Interviewer: Which surface does this minibinder cover?

Designer: A helical face and the neighbouring strands and loops of a PAS fold-3 domain-containing protein from the Rhizobium/Agrobacterium group. All structures and binding changes here are computed, not measured.

Interviewer: The target reads: MPLHFEQPVIDKTEQSRAHIGITDVEVVQMLAAYRLFGFWRIDIETGHFFASEDVHAIFGLSYSDGPVNLTELMSRIHEEDRSLIAQTFEEASLHGVGFHFVYRVDNRLGGYKLVRSVGRFRNDQSGGGIVGITYEFVEKLRVVGFEDNTIPR

The starting binder, our first reference, reads: HKITINQLIYRAQRFFLIMAKKGGKDSYKKGREVFLALMEAHIKGEVNSAEEGKKFLEENGFYADENEQVQEKKQ

Here is the predicted structure of the unmutated complex.
Amino acid sequence: MPLHFEQPVIDKTEQSRAHIGITDVEVVQMLAAYRLFGFWRIDIETGHFFASEDVHAIFGLSYSDGPVNLTELMSRIHEEDRSLIAQTFEEASLHGVGFHFVYRVDNRLGGYKLVRSVGRFRNDQSGGGIVGITYEFVEKLRVVGFEDNTIPR
Amino acid sequence: HKITINQLIYRAQRFFLIMAKKGGKDSYKKGREVFLALMEAHIKGEVNSAEEGKKFLEENGFYADENEQVQEKKQ
């Protein structure tokens, strides 16, 4: 599957939300609803990749709060996409810019699912890092769902 | 003091990321290549220990220094 390069939205600024009253926590919760949606960090000083529970689940890994087994992680990515992912990290690191890519991950059922990762550099006091989100990238027509935090089953 | 193959692969990733961030001419491309090659060799079962990984690095123009950091061999 060929890689398509996108240009960022020009002049994108943070939208005002004061008149709406939605919190950052609510935005994350709604974006993450009804899918595996996780968080990750790369420590540039060590090369270590840390990931939340949903990222582990996306790649079919046993959860750990320590560094991910990177070989196991990459083995779950379609072999054609591994070098393109590394190239994206390389380009983003060279220019210090945010990035995203969509790639194929072994669904552990004889096929692949699409996964999207979005990353950015964080200029923190510990010499920098990359932080990001990763989620299952599935678009289906005529799907309806409800949050089940108050509905009896 | 011995590291695992997974730790050595992380050292290769560290080399790749640091070289990419510095923007050195061909160094970041070589860093990407060494990281991918070592990791693919481990995925295929061709390299299964840190000792084998260090030998792989030596054969490909790299080495692990005294601090277990991946470096490019100088000419």

In the binder's second helix, Phe35 rests against target Leu70, and Leu36 against target Ser83 and Ala86. Does changing phenylalanine 35 to isoleucine and leucine 36 to valine sacrifice binding strength?

Designer: Yes, predicted strength falls sharply, and no reliable pose emerges. Shorter, beta-branched side chains may fit poorly or strain the helix.

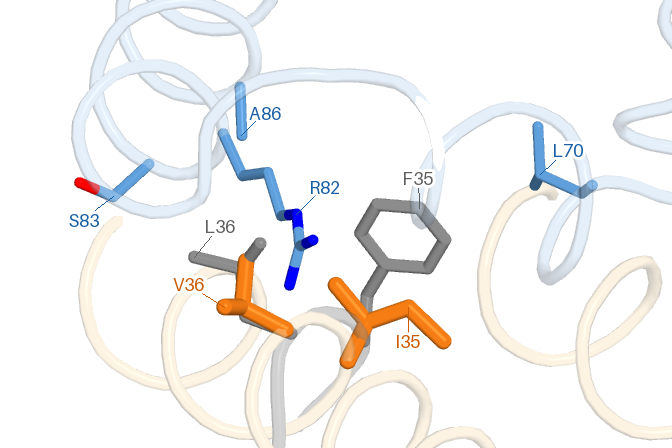
Phenylalanine 35 to isoleucine and leucine 36 to valine, overlaid on the reference pose, with old side chains gray, new ones orange, and target Leu70, Ser83 and Ala86 blue. Each close-up shows one of several predicted models, with close polar atoms joined by dashes; the text follows the consensus of the predictions, so the two can differ.

Interviewer: Binder Lys21 grazes target Ile44 and Ser93. Claim: lysine 21 to arginine makes a better binder. Agree or disagree?

Designer: Disagree; the prediction is about equal, so the reference stays. Arginine adds only a glancing contact with target Gly127.

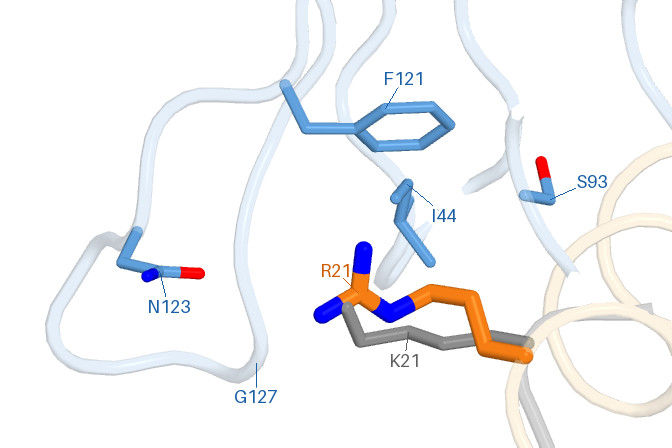
Lysine 21 to arginine, near target Ile44, Ser93 and Gly127.

Interviewer: Assume glycine 23 to valine, in a binder loop that brushes target Leu94. Is binding predicted to drop?

Designer: Yes, it is. The variant's placement is uncertain, but the loop may need glycine's flexibility.

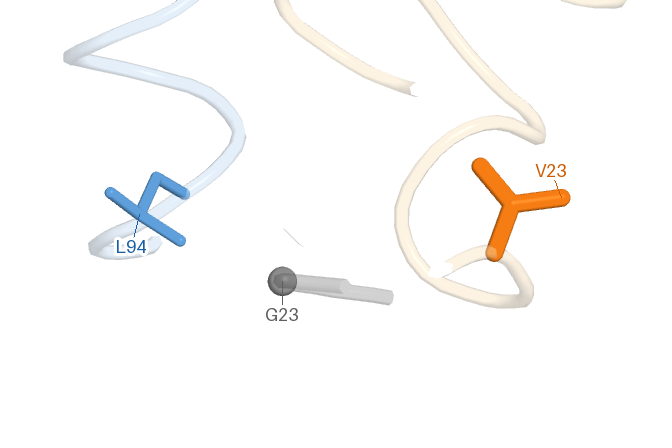
Glycine 23 to valine, overlaid on the reference pose beside target Leu94.

Interviewer: Take lysine 29 to arginine, leucine 36 to phenylalanine and glutamate 40 to methionine. The originals respectively skim target Glu90, contact Ser83 and Ala86, and form a salt bridge with Arg82. Is this variant stronger?

Designer: No, it is predicted to be weaker, with no dependable pose. Methionine cannot keep the salt bridge and phenylalanine may crowd the surface, but the effects are inseparable.

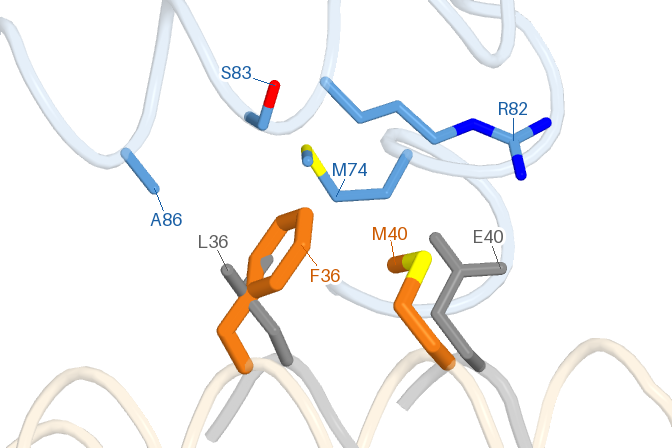
Leucine 36 to phenylalanine and glutamate 40 to methionine, with target Arg82, Ser83 and Ala86.

Interviewer: Binder Asn6 grazes target Asn69 and Thr71, Glu40 pairs with target Arg82, and Ile43 covers target Thr71, Met74 and Ser75. Do asparagine 6 to isoleucine, glutamate 40 to asparagine and isoleucine 43 to leucine sacrifice strength?

Designer: Yes, modelled strength falls. Ile6 meets target Thr71, but Leu43 loses target Met74, and Asn40 offers target Arg82 only a hydrogen bond. Losing the charge pair may contribute.

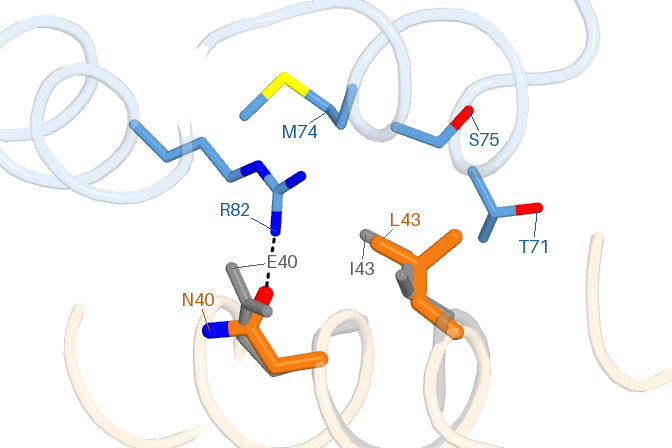
Isoleucine 43 to leucine and glutamate 40 to asparagine, with target Met74, Ser75 and Arg82.

Interviewer: Binder His42 leans on target Thr71. Claim: histidine 42 to arginine binds better. Agree or disagree?

Designer: Agree, it is predicted to bind better and becomes the reference. Arginine keeps that contact. Binder Ile9 gains target Leu70, while binder Phe16 and Ile43 lose target Phe89 and Thr71 respectively. These shifts don't clearly explain the gain.

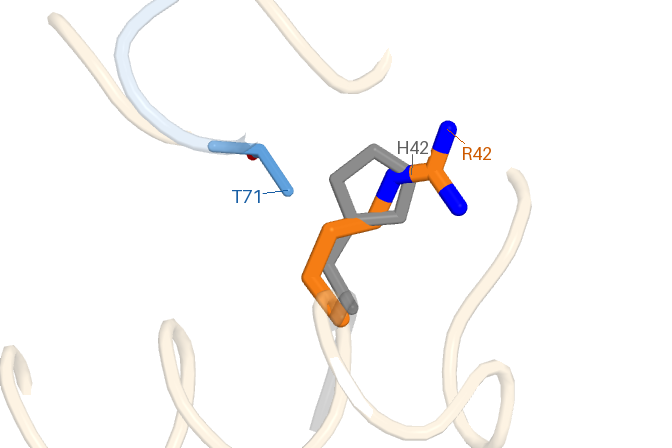
Histidine 42 to arginine, beside target Thr71.

Interviewer: Assume asparagine 6 to glutamate, glutamine 7 to glutamate and methionine 39 to leucine. Asn6 skims target Asn69 and Thr71, Gln7 has no steady partner, and Met39 touches target Leu70, Thr71 and Met74. Is binding predicted to drop?

Designer: No, it is predicted to rise, and all three carry forward. Glu6 lies against target Asn69 and hydrogen-bonds to Thr71, Glu7 hydrogen-bonds to target His48, and Leu39 keeps only target Met74. The polar bonds may outweigh the reduced packing.

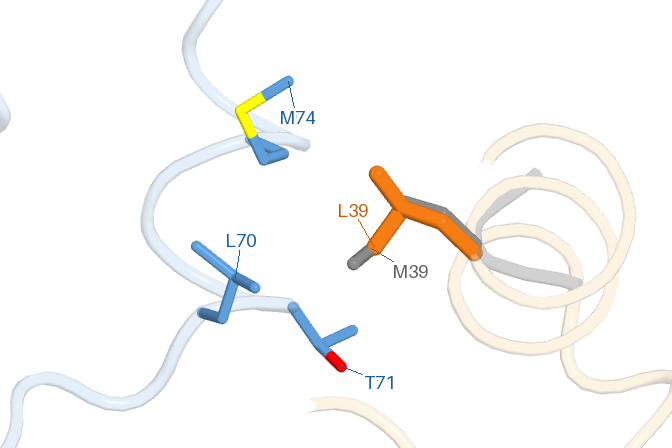
Methionine 39 to leucine, with target Leu70, Thr71 and Met74.

Interviewer: Consider glutamate 6 to alanine, lysine 21 to arginine and leucine 39 to phenylalanine. Glu6 and Leu39 hold those contacts, while Lys21 brushes target Ile44, Ser93 and Asn123. Is this variant stronger?

Designer: No, its computed binding is weaker. Arg21 engages target Ile44 and Asn123, and Phe39 adds target Leu70. However, hydrogen bonds from binder positions 6, 7 and 10 to target Thr71, His48 and Phe49 disappear, which probably costs more.

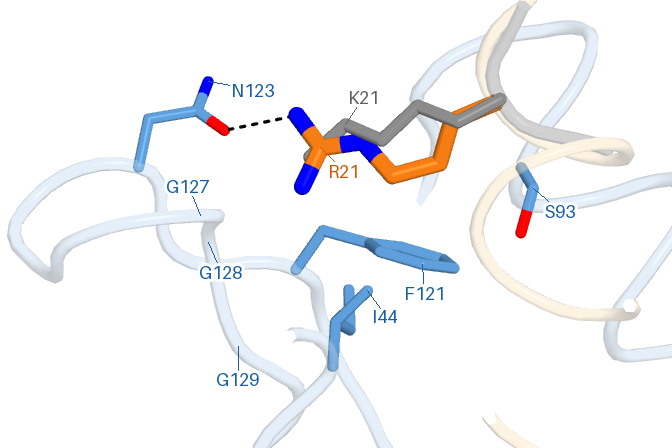
Lysine 21 to arginine, with target Ile44, Ser93 and Asn123.

Interviewer: Binder Lys21 retains those light contacts, and Lys29 hardly reaches target Glu90. Does lysine 21 to arginine with lysine 29 to arginine sacrifice strength?

Designer: No, predicted strength improves, making this the reference. Arg21 rests on target Phe121 and hydrogen-bonds to Asn123 and the Gly127 backbone, while Arg29 stays peripheral. Binder Leu17 and Ala20 gain target Phe89 and Leu94. Arg21's reach may help, though alone it made little difference in the starting binder.

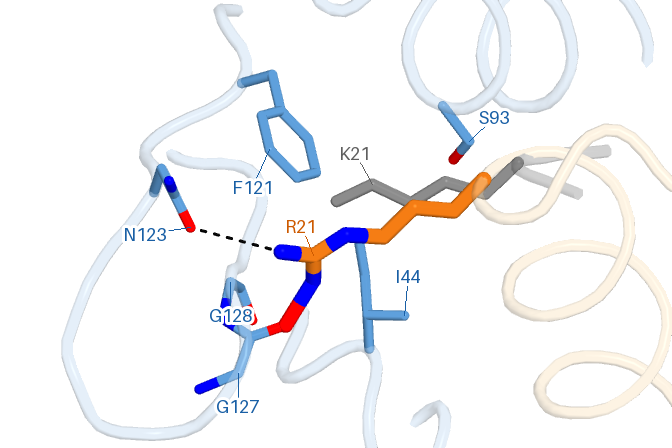
Lysine 21 to arginine, with target Phe121, Asn123 and Gly127.

Interviewer: Binder Glu6 contacts target Asn69 and Thr71, and Ala20 touches target Leu94. Claim: glutamate 6 to tyrosine with alanine 20 to valine binds better. Agree or disagree?

Designer: Disagree; predicted binding is far worse. Tyr6 trades the hydrogen bond with target Thr71 for one to the Pro67 backbone, and Val20 shifts onto target Glu90 and Ser93. Either larger residue might disturb a close fit.

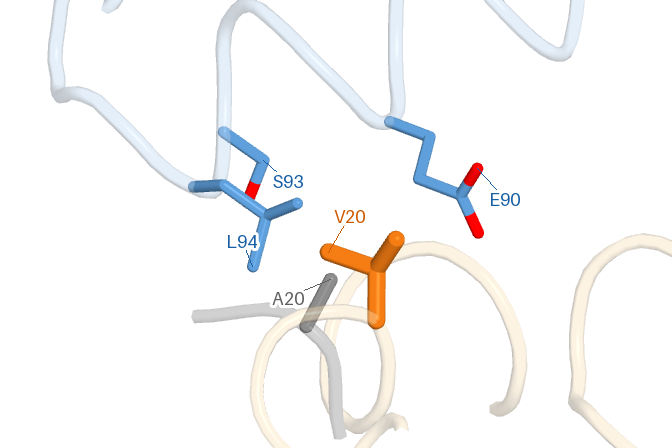
Alanine 20 to valine, with target Glu90, Ser93 and Leu94.

Interviewer: Assume glycine 24 to alanine, at a binder loop position without lasting target contact. Is binding predicted to drop?

Designer: No, it is predicted to rise, and the substitution is kept. Alanine has no steady partner either, but binder Leu17 and Arg21 gain hydrogen bonds to target Ser93, as Arg21 releases target Asn123. A stiffer loop may position the first helix better.

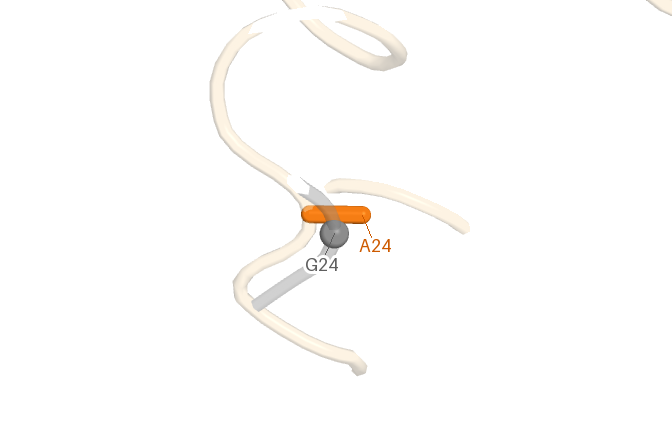
Glycine 24 to alanine, with no target residue close enough to draw.

Interviewer: Binder Phe35 still sits against target Leu70. Is phenylalanine 35 to isoleucine, on its own, a stronger binder?

Designer: No, it is modelled as far weaker. Ile35 loses touch with the target, and although binder Leu39 picks up target Leu70, first-helix contacts with target Phe89, Ser93 and Leu94 are lost. The ring probably supports the wider interface.

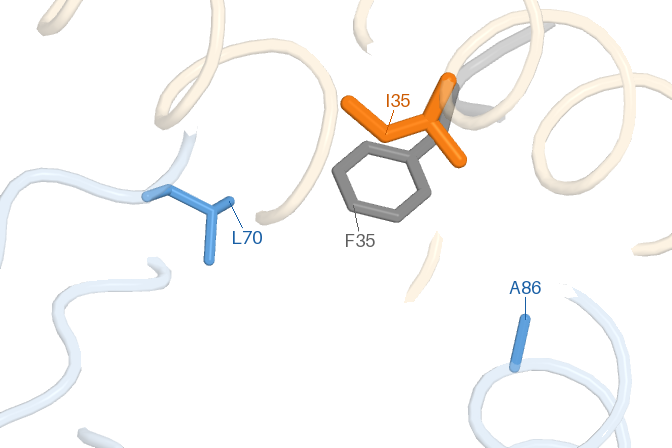
Phenylalanine 35 to isoleucine, with target Leu70 and Ala86.

Interviewer: Binder Arg32 lies along target Ala86 and Gln87 and forms a salt bridge with Glu90. Does arginine 32 to methionine sacrifice strength?

Designer: Yes, the predicted loss is large. Methionine merely grazes target Ala86, suggesting that this site needs positive charge as well as length.

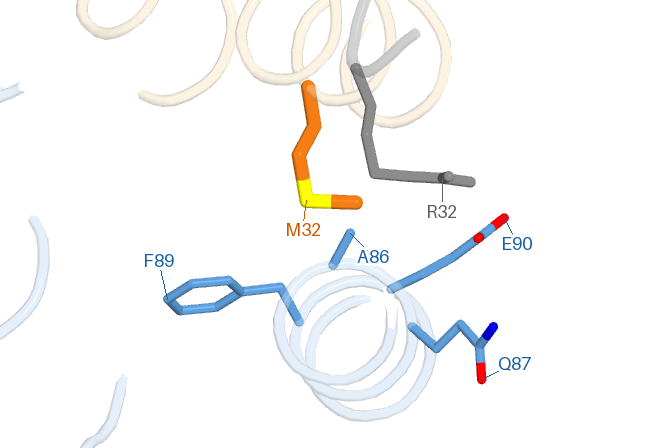
Arginine 32 to methionine, with target Ala86, Gln87 and Glu90.

Interviewer: Besides those Arg32 contacts, binder Leu17 meets target Phe89 and Ser93, and Tyr28 meets target Glu90 and Leu94. Claim: combining leucine 17 to phenylalanine, tyrosine 28 to lysine and arginine 32 to glycine improves binding. Agree or disagree?

Designer: Disagree; it is expected to bind worse. Lys28 disengages, and Gly32 replaces the salt bridge with a backbone hydrogen bond. Phe17 spreads across target Ile42, Ile44, Phe89 and Ile130, perhaps partly compensating.

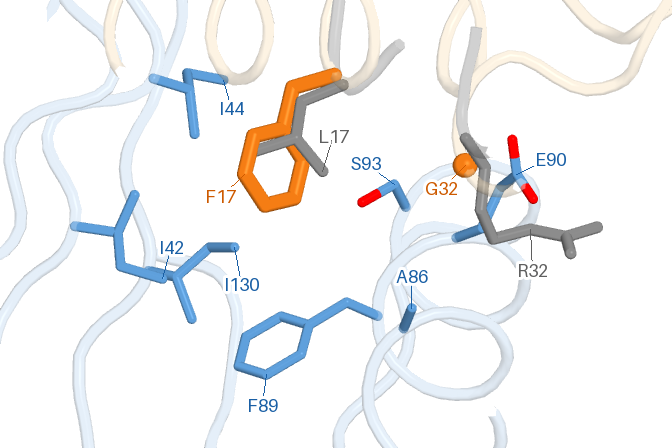
Leucine 17 to phenylalanine and arginine 32 to glycine, with target Ile42, Ile44, Phe89 and Glu90.

Interviewer: Assume phenylalanine 16 to serine, where the binder's ring presses on target Glu90. Is binding predicted to drop?

Designer: Yes, a drop is predicted. Serine scarcely reaches that glutamate, and binder Ala20 loses target Ser93. The small polar side chain probably leaves a gap.

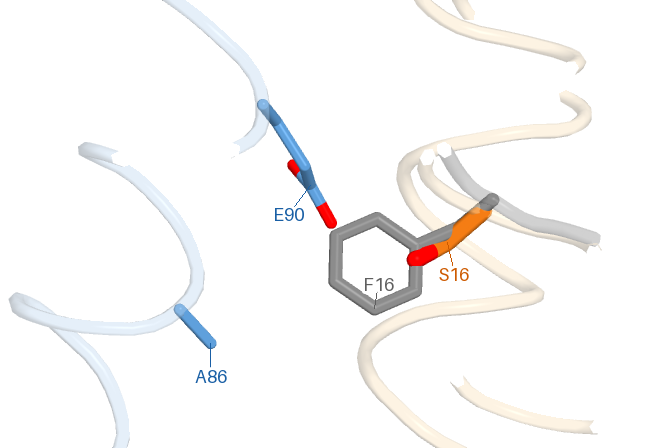
Phenylalanine 16 to serine, with target Ala86 and Glu90.

Interviewer: Binder Ile9 lightly touches target Leu70 and Thr71. Is the isoleucine 9 to histidine variant stronger?

Designer: No, it is predicted to be weaker. His9 settles against target Leu70, but binder Glu6 loses its hydrogen bond to target Thr71, and binder Tyr10 and Ile43 lose packing with target Val68 and Met74. Histidine may displace its neighbours.

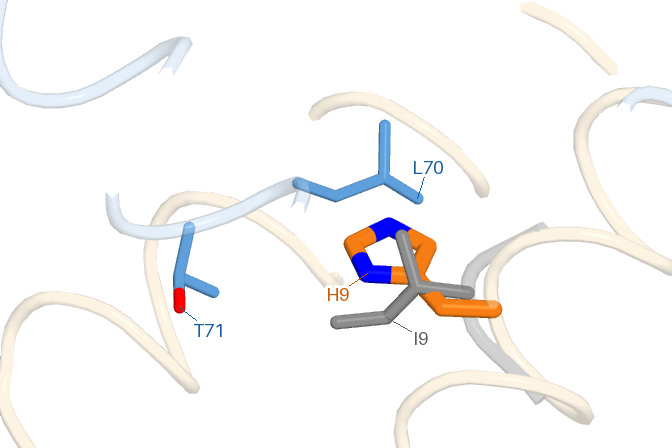
Isoleucine 9 to histidine, with target Leu70 and Thr71.

Interviewer: Which design ranks highest overall?

Designer: The one carrying Glu6, Glu7, Arg21, Ala24, Arg29, Leu39 and Arg42. Its interface is confidently modelled, and it is predicted to bind far better than the start: HKITIEELIYRAQRFFLIMARKGAKDSYRKGREVFLALLEARIKGEVNSAEEGKKFLEENGFYADENEQVQEKKQ

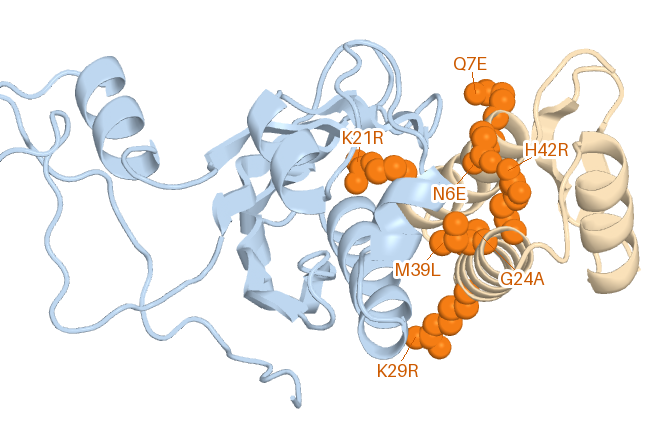
The final complex, with the target pale blue, the binder pale orange and side chains that differ from the start as orange spheres.

Interviewer: What does this target want from a binder?

Designer: The predictions most clearly favor an aromatic ring at binder position 35 against target Leu70, a long positive side chain at 32 for target Glu90, and bulk at 16. Single substitutions also support arginine at 42, alanine at 24 and glycine at 23.

Combined substitutions suggest, less firmly, glutamates at 6, 7 and 40 facing target Thr71, His48 and Arg82, arginines at 21 and 29, leucines at 36 and 39, and a small residue at 20. Binder Tyr10, Gln13 and Arg14 hydrogen-bond to the target's backbone, though no variant tests them.

Avoid shrinking the phenylalanines, removing the salt bridges or putting histidine at 9. A new contact is a poor trade when it unsettles those around it.